The target was large ribosomal subunit protein bL17 from Vesicomyosocius okutanii subsp. Calyptogena okutanii.

Target sequence: MRHRKSGRQLNRNASHRKAMFKNMANSLFLYKTIRTTLPKAKELRRVVEPLITKAKIDSVANRRNAFSKLRDSAIVAKLFTELAPFYKDRPGGYIRILKAGFRTGDKAAMAIVQLIDLETMTDTTAGTTTS

Starting nanobody (VHH), numbered sequentially along the chain: QVQLVETGGGLVQPGGSLRLSCTASGYGGTNEQDNWVRQAPGKGLEWLSGIDADSGQTYYVDSVKGRFTISRDNAKNTLYLQMNSLQPDDTAVYFCARLFRVSEKRLRLYWGQGTQVTVSS

Backbone model:
């Protein structure tokens, strides 16, 4: 008996997966901490980390490329002006995944997905800084 | 703003017990879920246990089920981890991590400073 492979569907299913993870990436960039299922958290990390890495080079071409993937101009602006510069000297590993119990109905394994150091250090405890 | 302070760590012999405490002060929204997480020397963060703020439902990673018990005292704003049958592999810095809803769509995860637990003969 074989398990189904993630992302190994027909072209229509691949399109629907892209749209789903696009929406999740936008939420993570906007809210910086989100709660989702553990499998989705792991896949979201695979989607988001390349976006952050590419955004470290701020150019019109790279902003247009990110917009084609995220389809939200405010989030693209946040990615290039706030998020990517914060991680400039970090080679990767921008996302922390913590297991967070189970959803009641279907007992799905849940996780908290957090952008590392952005929420828990400066914005939440030290007050607002301009930069 | 929420500040978390862990206490109760220390040195214990194999088979021994410790009770960790995590007391919250300040205000930072509505608490939704509390967690215990550890970091062994040279390793990454490992989630151990959680408890839902509303329902009181508890969750454990398999390696600590039956040995560790998470609980809360809402009146004291304190989260506990009772650790029994401790083994050398349980040696780590233990952190509480507390999830708050600070607005309709925004969550914040606050961390304590950590407390050292060392299991050694």
């Amino acid at each position: 008996m074989r398990h189904r492979k993630s992302g190994r569907q027909l072209n229509r299913n691949a399109s629907h997966r892209k749209a789903m993870f696009k929406n999740m990436a936008n939420s993570l960039f906007l809210y910086k901490t989100i709660r989702t299922t553990l499998p989705k958290a792991k896949e979201l990390r695979r989607v988001v980390e390349p976006l952050i890495t590419k955004a470290k080079i701020d150019s019109v071409a790279n902003r247009r490329n990110a917009f084609s993937k995220l389809r939200d101009s405010a989030i693209v602006a946040k990615l290039f002006t706030e998020l990517a510069p914060f991680y400039k000297d970090r080679p990767g590993g921008y996302i922390r995944i913590l297991k967070a119990g189970f959803r009641t109905g279907d007992k799905a394994a849940m996780a908290i997905v957090q952008l590392i150091d952005l929420e828990t250090m400066t914005d939440t405890t030290a007050g607002t800084t301009t930069s | 703003q929420v500040q978390l302070v862990e206490t109760g760590g220390g040195l214990v012999q194999p088979g021994g017990s410790l009770r960790l405490s995590c007391t919250a002060s300040g205000y930072g929204g509505t608490n939704e879920q509390d967690n215990w997480v550890r970091q062994a020397p040279g390793k990454g963060l490992e989630w151990l246990s959680g408890i839902d703020a509303d329902s009181g439902q508890t969750y454990y990673v398999d390696s600590v089920k039956g040995r560790f018990t998470i609980s809360r005292d809402n009146a004291k704003n304190t989260l506990y981890l009772q650790m029994n049958s401790l083994q050398p592999d349980d040696t780590a810095v233990y952190f509480c991590a507390r999830l708050f809803r600070v607005s309709e769509k925004r969550l914040r995860l606050y961390w304590g400073q950590g407390t050292q637990v060392t299991v050694s003969s």

All structures and binding effects here were computed rather than measured, and could be mistaken.

According to the prediction, the K105M+R106K+L109T design bound the target far worse than the starting nanobody, which remained the incumbent. All three mutations lay in CDR3, where Lys105 had rested against target Tyr31, Arg106 had formed a salt bridge with target Glu119, and Leu109 had packed against target Ile112. The mutant could not be placed reliably on the target. Trading leucine for the smaller, polar threonine may have weakened a hydrophobic contact, but no single mutation could be blamed.

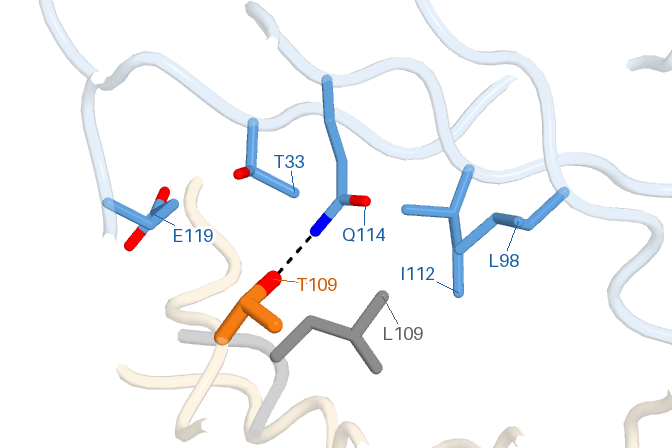
L109T near target Thr33, Leu98, Ile112, Gln114 and Glu119, with the old side chain in gray, the new one in orange and target residues in blue. Only one of the repeated predictions is pictured each time, with dashes for its possible hydrogen bonds; some don't hold up in repeat predictions, and the text doesn't count them.

Q33Y+L109Q: a far worse predicted binder than the incumbent. In CDR1, Gln33 had touched target Ala100 and hydrogen-bonded to its backbone, while Leu109 in CDR3 had met target Ile112. No dependable binding arrangement emerged, and the design was dropped. A polar amide is plausibly a poor partner for isoleucine, although this design alone could not separate the two mutations.

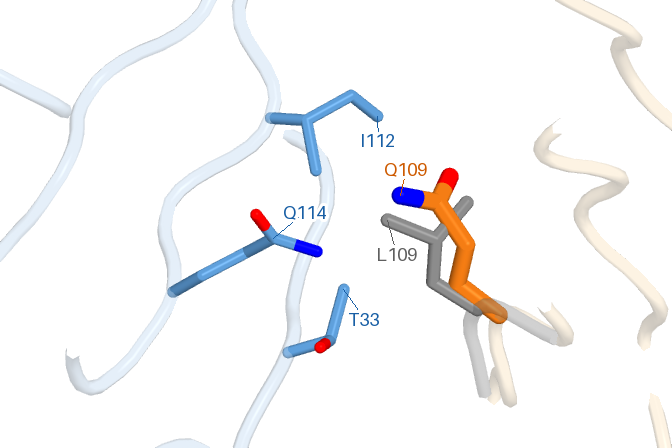
L109Q near target Thr33, Ile112 and Gln114, with the old binder overlaid on the new pose.

According to the structural model, Q33Y+R106H increased binding, and this design became the incumbent. The binder's Tyr33 still lay against target Ala100 but hydrogen-bonded to the backbone of neighbouring Gly101 instead. In CDR3, His106 packed against target Tyr31, replacing the arginine's salt bridge with Glu119. The nanobody shifted, losing the contact of framework Val37 with target Leu98 and the hydrogen bond from framework Trp47 to the target's Lys99 backbone. Tyrosine may have suited the small Ala100 and Gly101 by offering both a broad ring and a hydroxyl, though either mutation could have driven the gain.

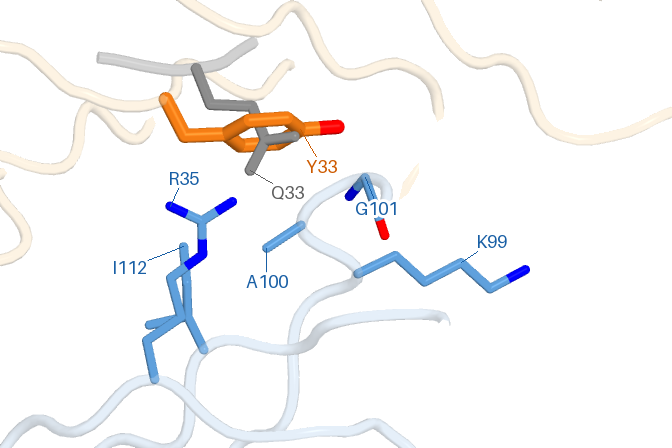
Q33Y with target Arg35, Lys99, Ala100, Gly101 and Ile112.

Given Y59H+L109T, the binder was expected to bind far worse, so the incumbent stayed. Tyr59 in CDR2 had covered target Gly101 and Phe102, and Leu109 in CDR3 had sat against target Ile112 and Gln114. Both replacements offered less nonpolar surface, which may explain why no trustworthy complex was obtained. Once again a polar residue at binder position 109 accompanied a large loss, though again with another mutation present.

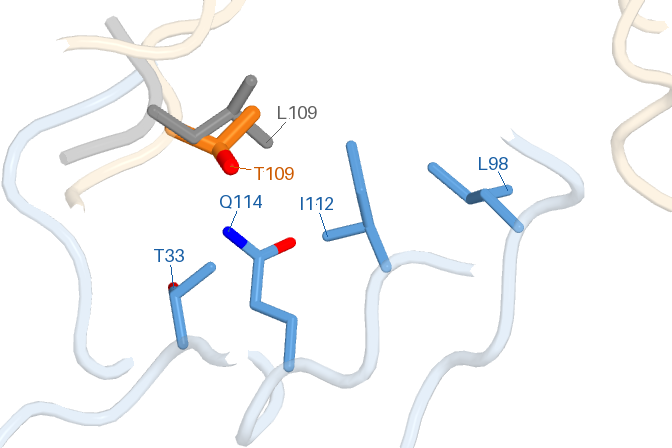
L109T with target Thr33, Leu98, Ile112 and Gln114.

The F100Y design brought no clear gain or loss in predicted binding and was not carried forward. Neither phenylalanine nor tyrosine at this CDR3 position kept a steady contact with the target, so the added hydroxyl apparently had no partner there. Elsewhere, binder Gln1 reached target Asp123, and binder Trp47 and Tyr59 gained hydrogen bonds to the backbones of target Lys99 and Phe102, respectively. These extra contacts did not translate into a better outcome.

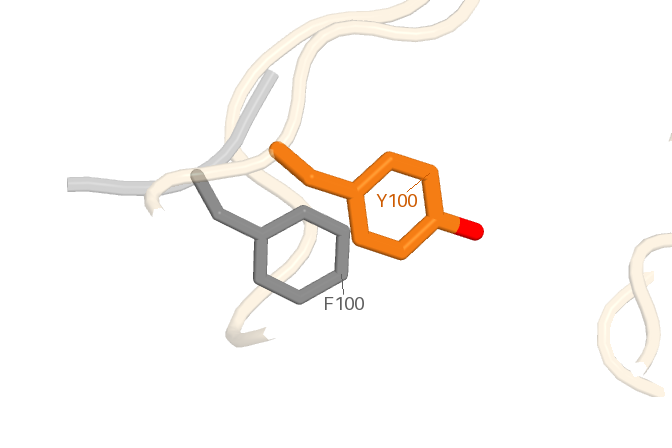
F100Y, with no target residue close enough to be drawn.

According to the prediction, D52Y+Q57K+H106R bound better than the incumbent and replaced it. In CDR2, Asp52 had only grazed target Arg35, whereas Tyr52 packed against target Ala100 and hydrogen-bonded to its backbone. Position 57, also in CDR2, made no steady contact before or after, and the restored Arg106 leaned on target Tyr31 as histidine had.

Binder Tyr33 moved its hydrogen bond from the backbone of target Gly101 to that of Lys99 and packed there too. Binder Trp47 regained its own bond to that backbone, while binder Leu107 lost contact with target Ile34. A second tyrosine on this target strand was the likeliest source of the gain, but D52Y was not tested alone.

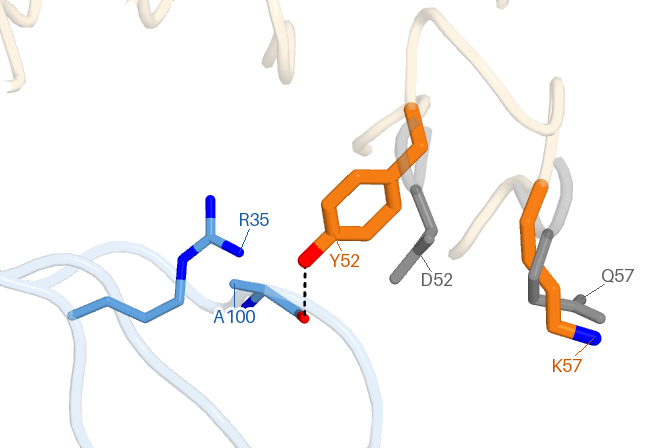
D52Y+Q57K with target Arg35 and Ala100.

N31D: no appreciable change in predicted binding, so the incumbent was retained. This CDR1 position had no lasting contact with the target as either asparagine or aspartate, and the new negative charge presumably found nothing to pair with. Binder Leu107 lost its contact with target Thr33 at no evident cost.

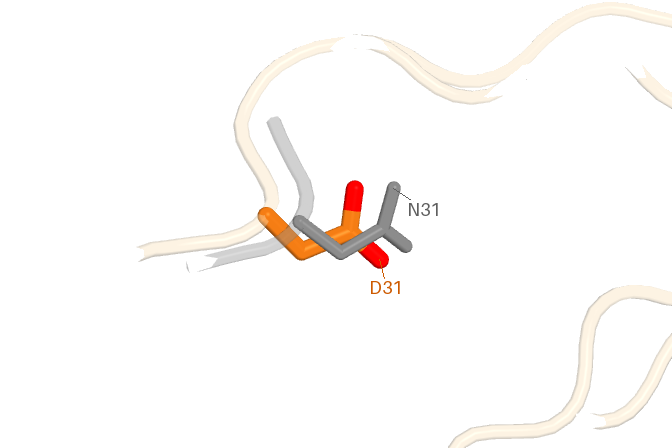
N31D, with no target residue near enough to show.

According to the structural model, Y33Q+L107E+R108N sharply decreased binding, and the design was discarded. In the incumbent, Tyr33 had engaged target Lys99 and Ala100, Leu107 had rested on target Thr33, and Arg108 had only brushed target Glu119 and Thr120. The mutant's placement was too uncertain for its contacts to be read. Losing the aromatic ring, replacing a leucine with a carboxylate and making CDR3 less positive could each have contributed.

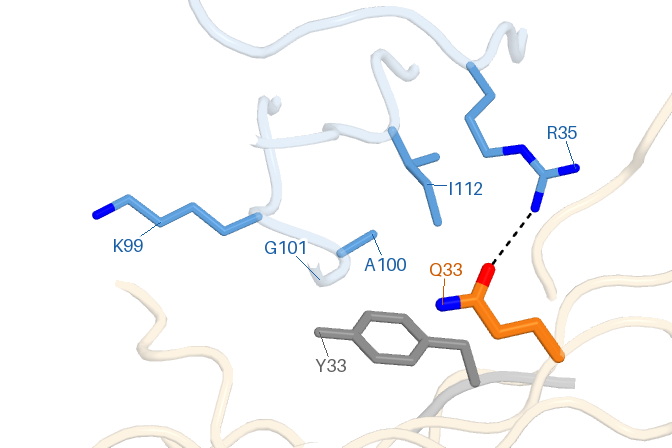
Y33Q with target Arg35, Lys99, Ala100, Gly101 and Ile112.

With Y33Q+Y52D, the binder was predicted to bind far worse, and the incumbent stood. These reversions removed both tyrosines that had packed on the target's Lys99–Ala100 segment and bonded to its backbone, and no reliable pose remained. The design differed from the starting nanobody only by Q57K, so that lysine could not sustain the earlier gains alone. The tyrosines appeared important as a pair, although their separate shares were unresolved.

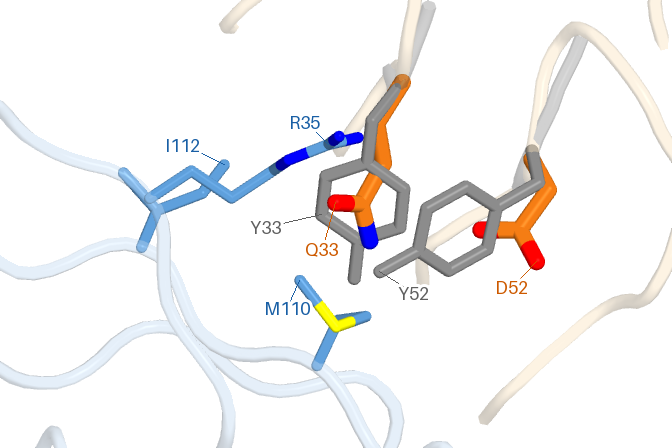
Y33Q+Y52D near target Arg35, Met110 and Ile112, with the old binder overlaid on the new pose.

The L99Y+R108Y design was one to drop, with far weaker predicted binding. Both sites lay in CDR3, where Leu99 had packed against target Ile112 and Arg108 had lightly touched target Glu119 and Thr120. The model gave no convincing complex. Tyrosine may have been too bulky for the leucine's place, or the lost positive charge near Glu119 may have mattered.

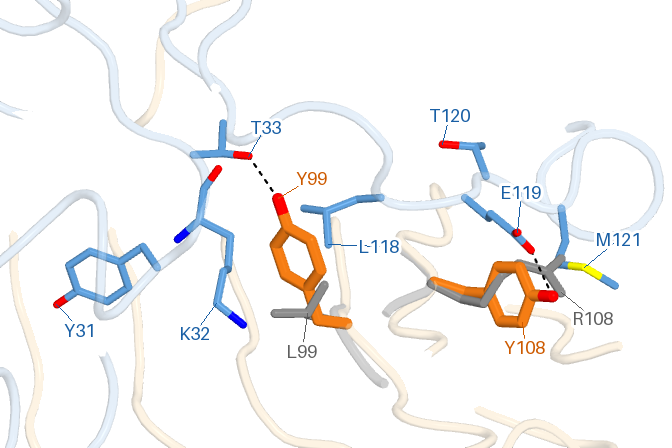
L99Y+R108Y near target Tyr31, Thr33, Glu119 and Thr120, with the old binder overlaid on the new pose.

According to the prediction, Y33L+R106F+L109R bound far worse than the incumbent, and it was set aside. Binder Leu109 had been packing against target Leu98 and Gln114, with a hydrogen bond from its own backbone to Gln114. Arginine brought a long, charged side chain to that partly hydrophobic site. Leucine at binder position 33 lacked the tyrosine's ring and hydroxyl, and Phe106 replaced the arginine beside target Tyr31. With no well-defined pose, the loss could not be divided among them.

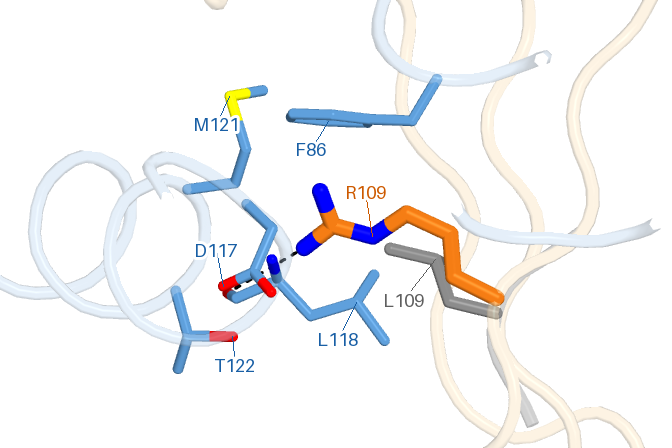
L109R near target Phe86, Asp117, Leu118, Met121 and Thr122, with the old binder overlaid on the new pose.

Y33V+R108K+L109M: a much poorer binder in the model, with no dependable pose, leaving the incumbent in place. The CDR3 mutations were fairly conservative, preserving a positive charge at the position that had bordered target Glu119 and a hydrophobic chain at the one that had met target Leu98. Valine, however, could reproduce neither the reach of binder Tyr33 nor its side-chain hydrogen bonding. That made Y33V a natural suspect without clearing the other two.

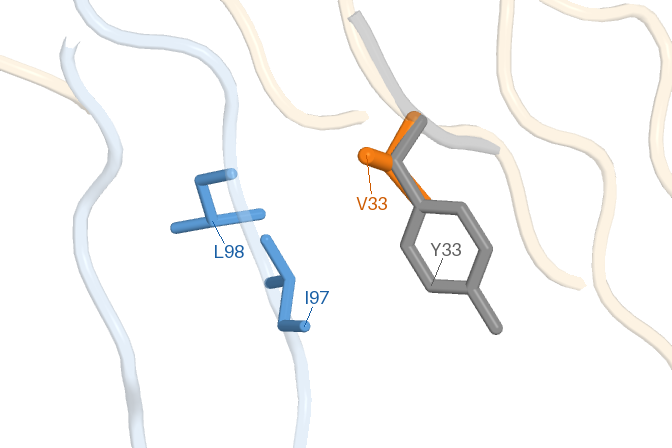
Y33V near target Ile97 and Leu98, with the old binder overlaid on the new pose.

According to the structural model, R106Y decreased binding, and the incumbent kept its arginine. Both side chains at this CDR3 position packed against target Tyr31, and in the mutant, binder Leu107 also picked up a contact with target Ile34. The contacts therefore did not explain the loss. Placing one aromatic ring beside another was no guarantee of improvement.

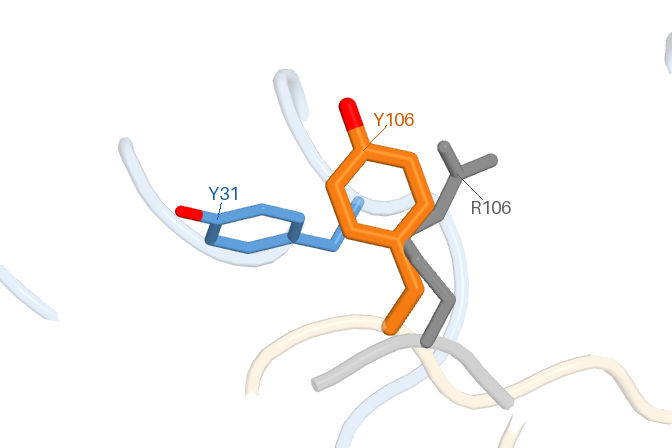
R106Y with target Tyr31.

Given Y33Q+K105E+R106H, the binder was expected to bind far worse, and the design was not kept. Binder Gln33 merely skimmed target Arg35, Ala100 and Ile112, without the tyrosine's packing or its bond to the Lys99 backbone. In CDR3, Glu105 was as marginal against target Tyr31 as lysine had been, while His106 both packed against and hydrogen-bonded to that tyrosine.

The nanobody shifted, and its Gln1 reached target Thr124, Gly127 and Thr128. Meanwhile binder Tyr52, Leu109 and Trp111 lost their packing on target Ala100, Leu98 and Arg96, respectively. New peripheral contacts apparently could not compensate for a looser hold on the central strand.

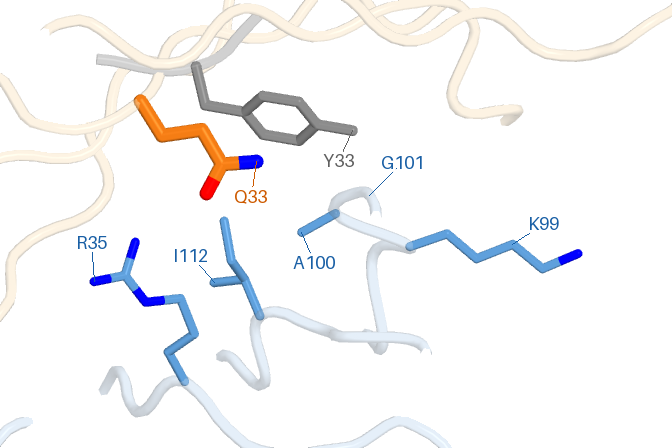
Y33Q beside target Arg35, Lys99, Ala100, Gly101 and Ile112.

The R106L design was a keeper, with slightly better predicted binding, and became the incumbent. Binder Leu106 only grazed target Tyr31, where arginine had packed against it, so the contacts did not account for the small gain. The result suggested that neither a positive charge nor close packing was required at this CDR3 position.

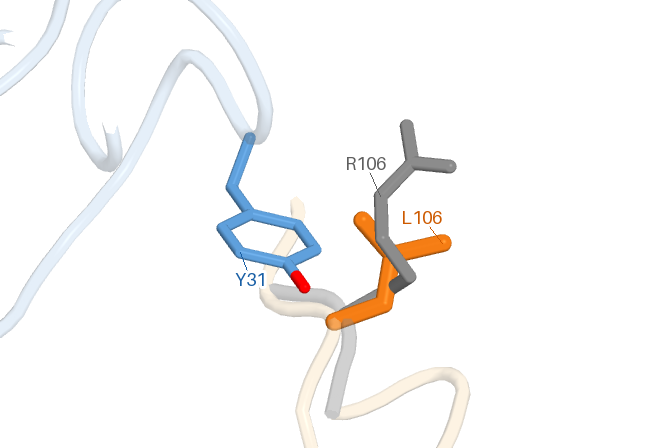
R106L with target Tyr31.

According to the prediction, Y33I+R108T+L109Y bound far worse than the incumbent and was rejected. Binder Tyr33 had held target Lys99 and Ala100, and binder Arg108 had lain against target Glu119. Binder Leu109 had packed on target Leu98 and Gln114 while its backbone bonded to Gln114 and Glu119. The mutant could not be positioned with confidence. Shorter, branched side chains at 33 and 108 may have lost contact, and a ring at 109 may have fitted poorly.

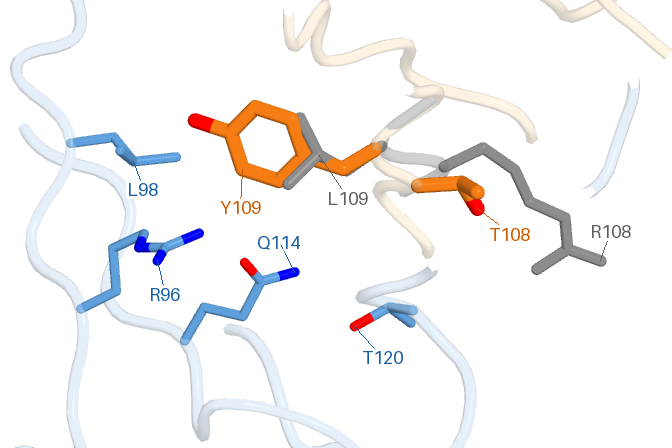
R108T+L109Y near target Arg96, Leu98, Gln114 and Thr120, with the old binder overlaid on the new pose.

The best design overall carried Q33Y+D52Y+Q57K+R106L. It was predicted to bind far better than the starting nanobody, with a confidently modelled interface.

Final sequence: QVQLVETGGGLVQPGGSLRLSCTASGYGGTNEYDNWVRQAPGKGLEWLSGIYADSGKTYYVDSVKGRFTISRDNAKNTLYLQMNSLQPDDTAVYFCARLFRVSEKLLRLYWGQGTQVTVSS

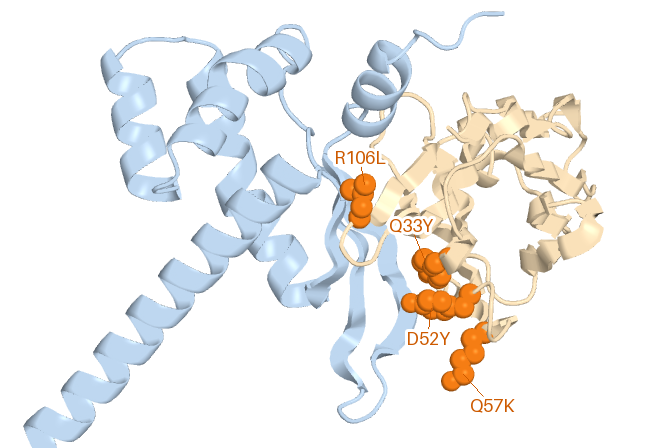
The whole final complex, with the target in pale blue, the binder in pale orange and side chains that differ from the start as orange spheres.

The predictions favored a binder that covered the target strand from Arg96 to Phe102 with aromatic and hydrophobic side chains. The preferred combination was tyrosine at binder positions 33 and 52, which provided packing and hydrogen bonds to the backbones of target Lys99 and Ala100. Binder Asn35, Leu45, Trp47, Tyr59 and Trp111 lined the same strand. Nearby, binder Glu32 formed a salt bridge with target Arg35, while binder Arg101 placed a like charge close to it; neither position was varied.

In CDR3, the favored designs kept leucines at 99, 107 and 109, which finished against target Ile112, Thr33 and the Leu98/Gln114 pair, respectively, and kept Arg108 beside target Glu119. Binder position 106 was more adaptable, with leucine slightly preferred to arginine and tyrosine disfavored. Conservative mutations at the noncontacting binder positions 31 and 100 made little difference.

The predictions argued against replacing binder Tyr33 with glutamine or an aliphatic residue, and against replacing Leu109 or Arg108. Every such design lost heavily in predicted binding, but each carried multiple mutations, so the warnings rested on a recurring pattern rather than on isolated tests.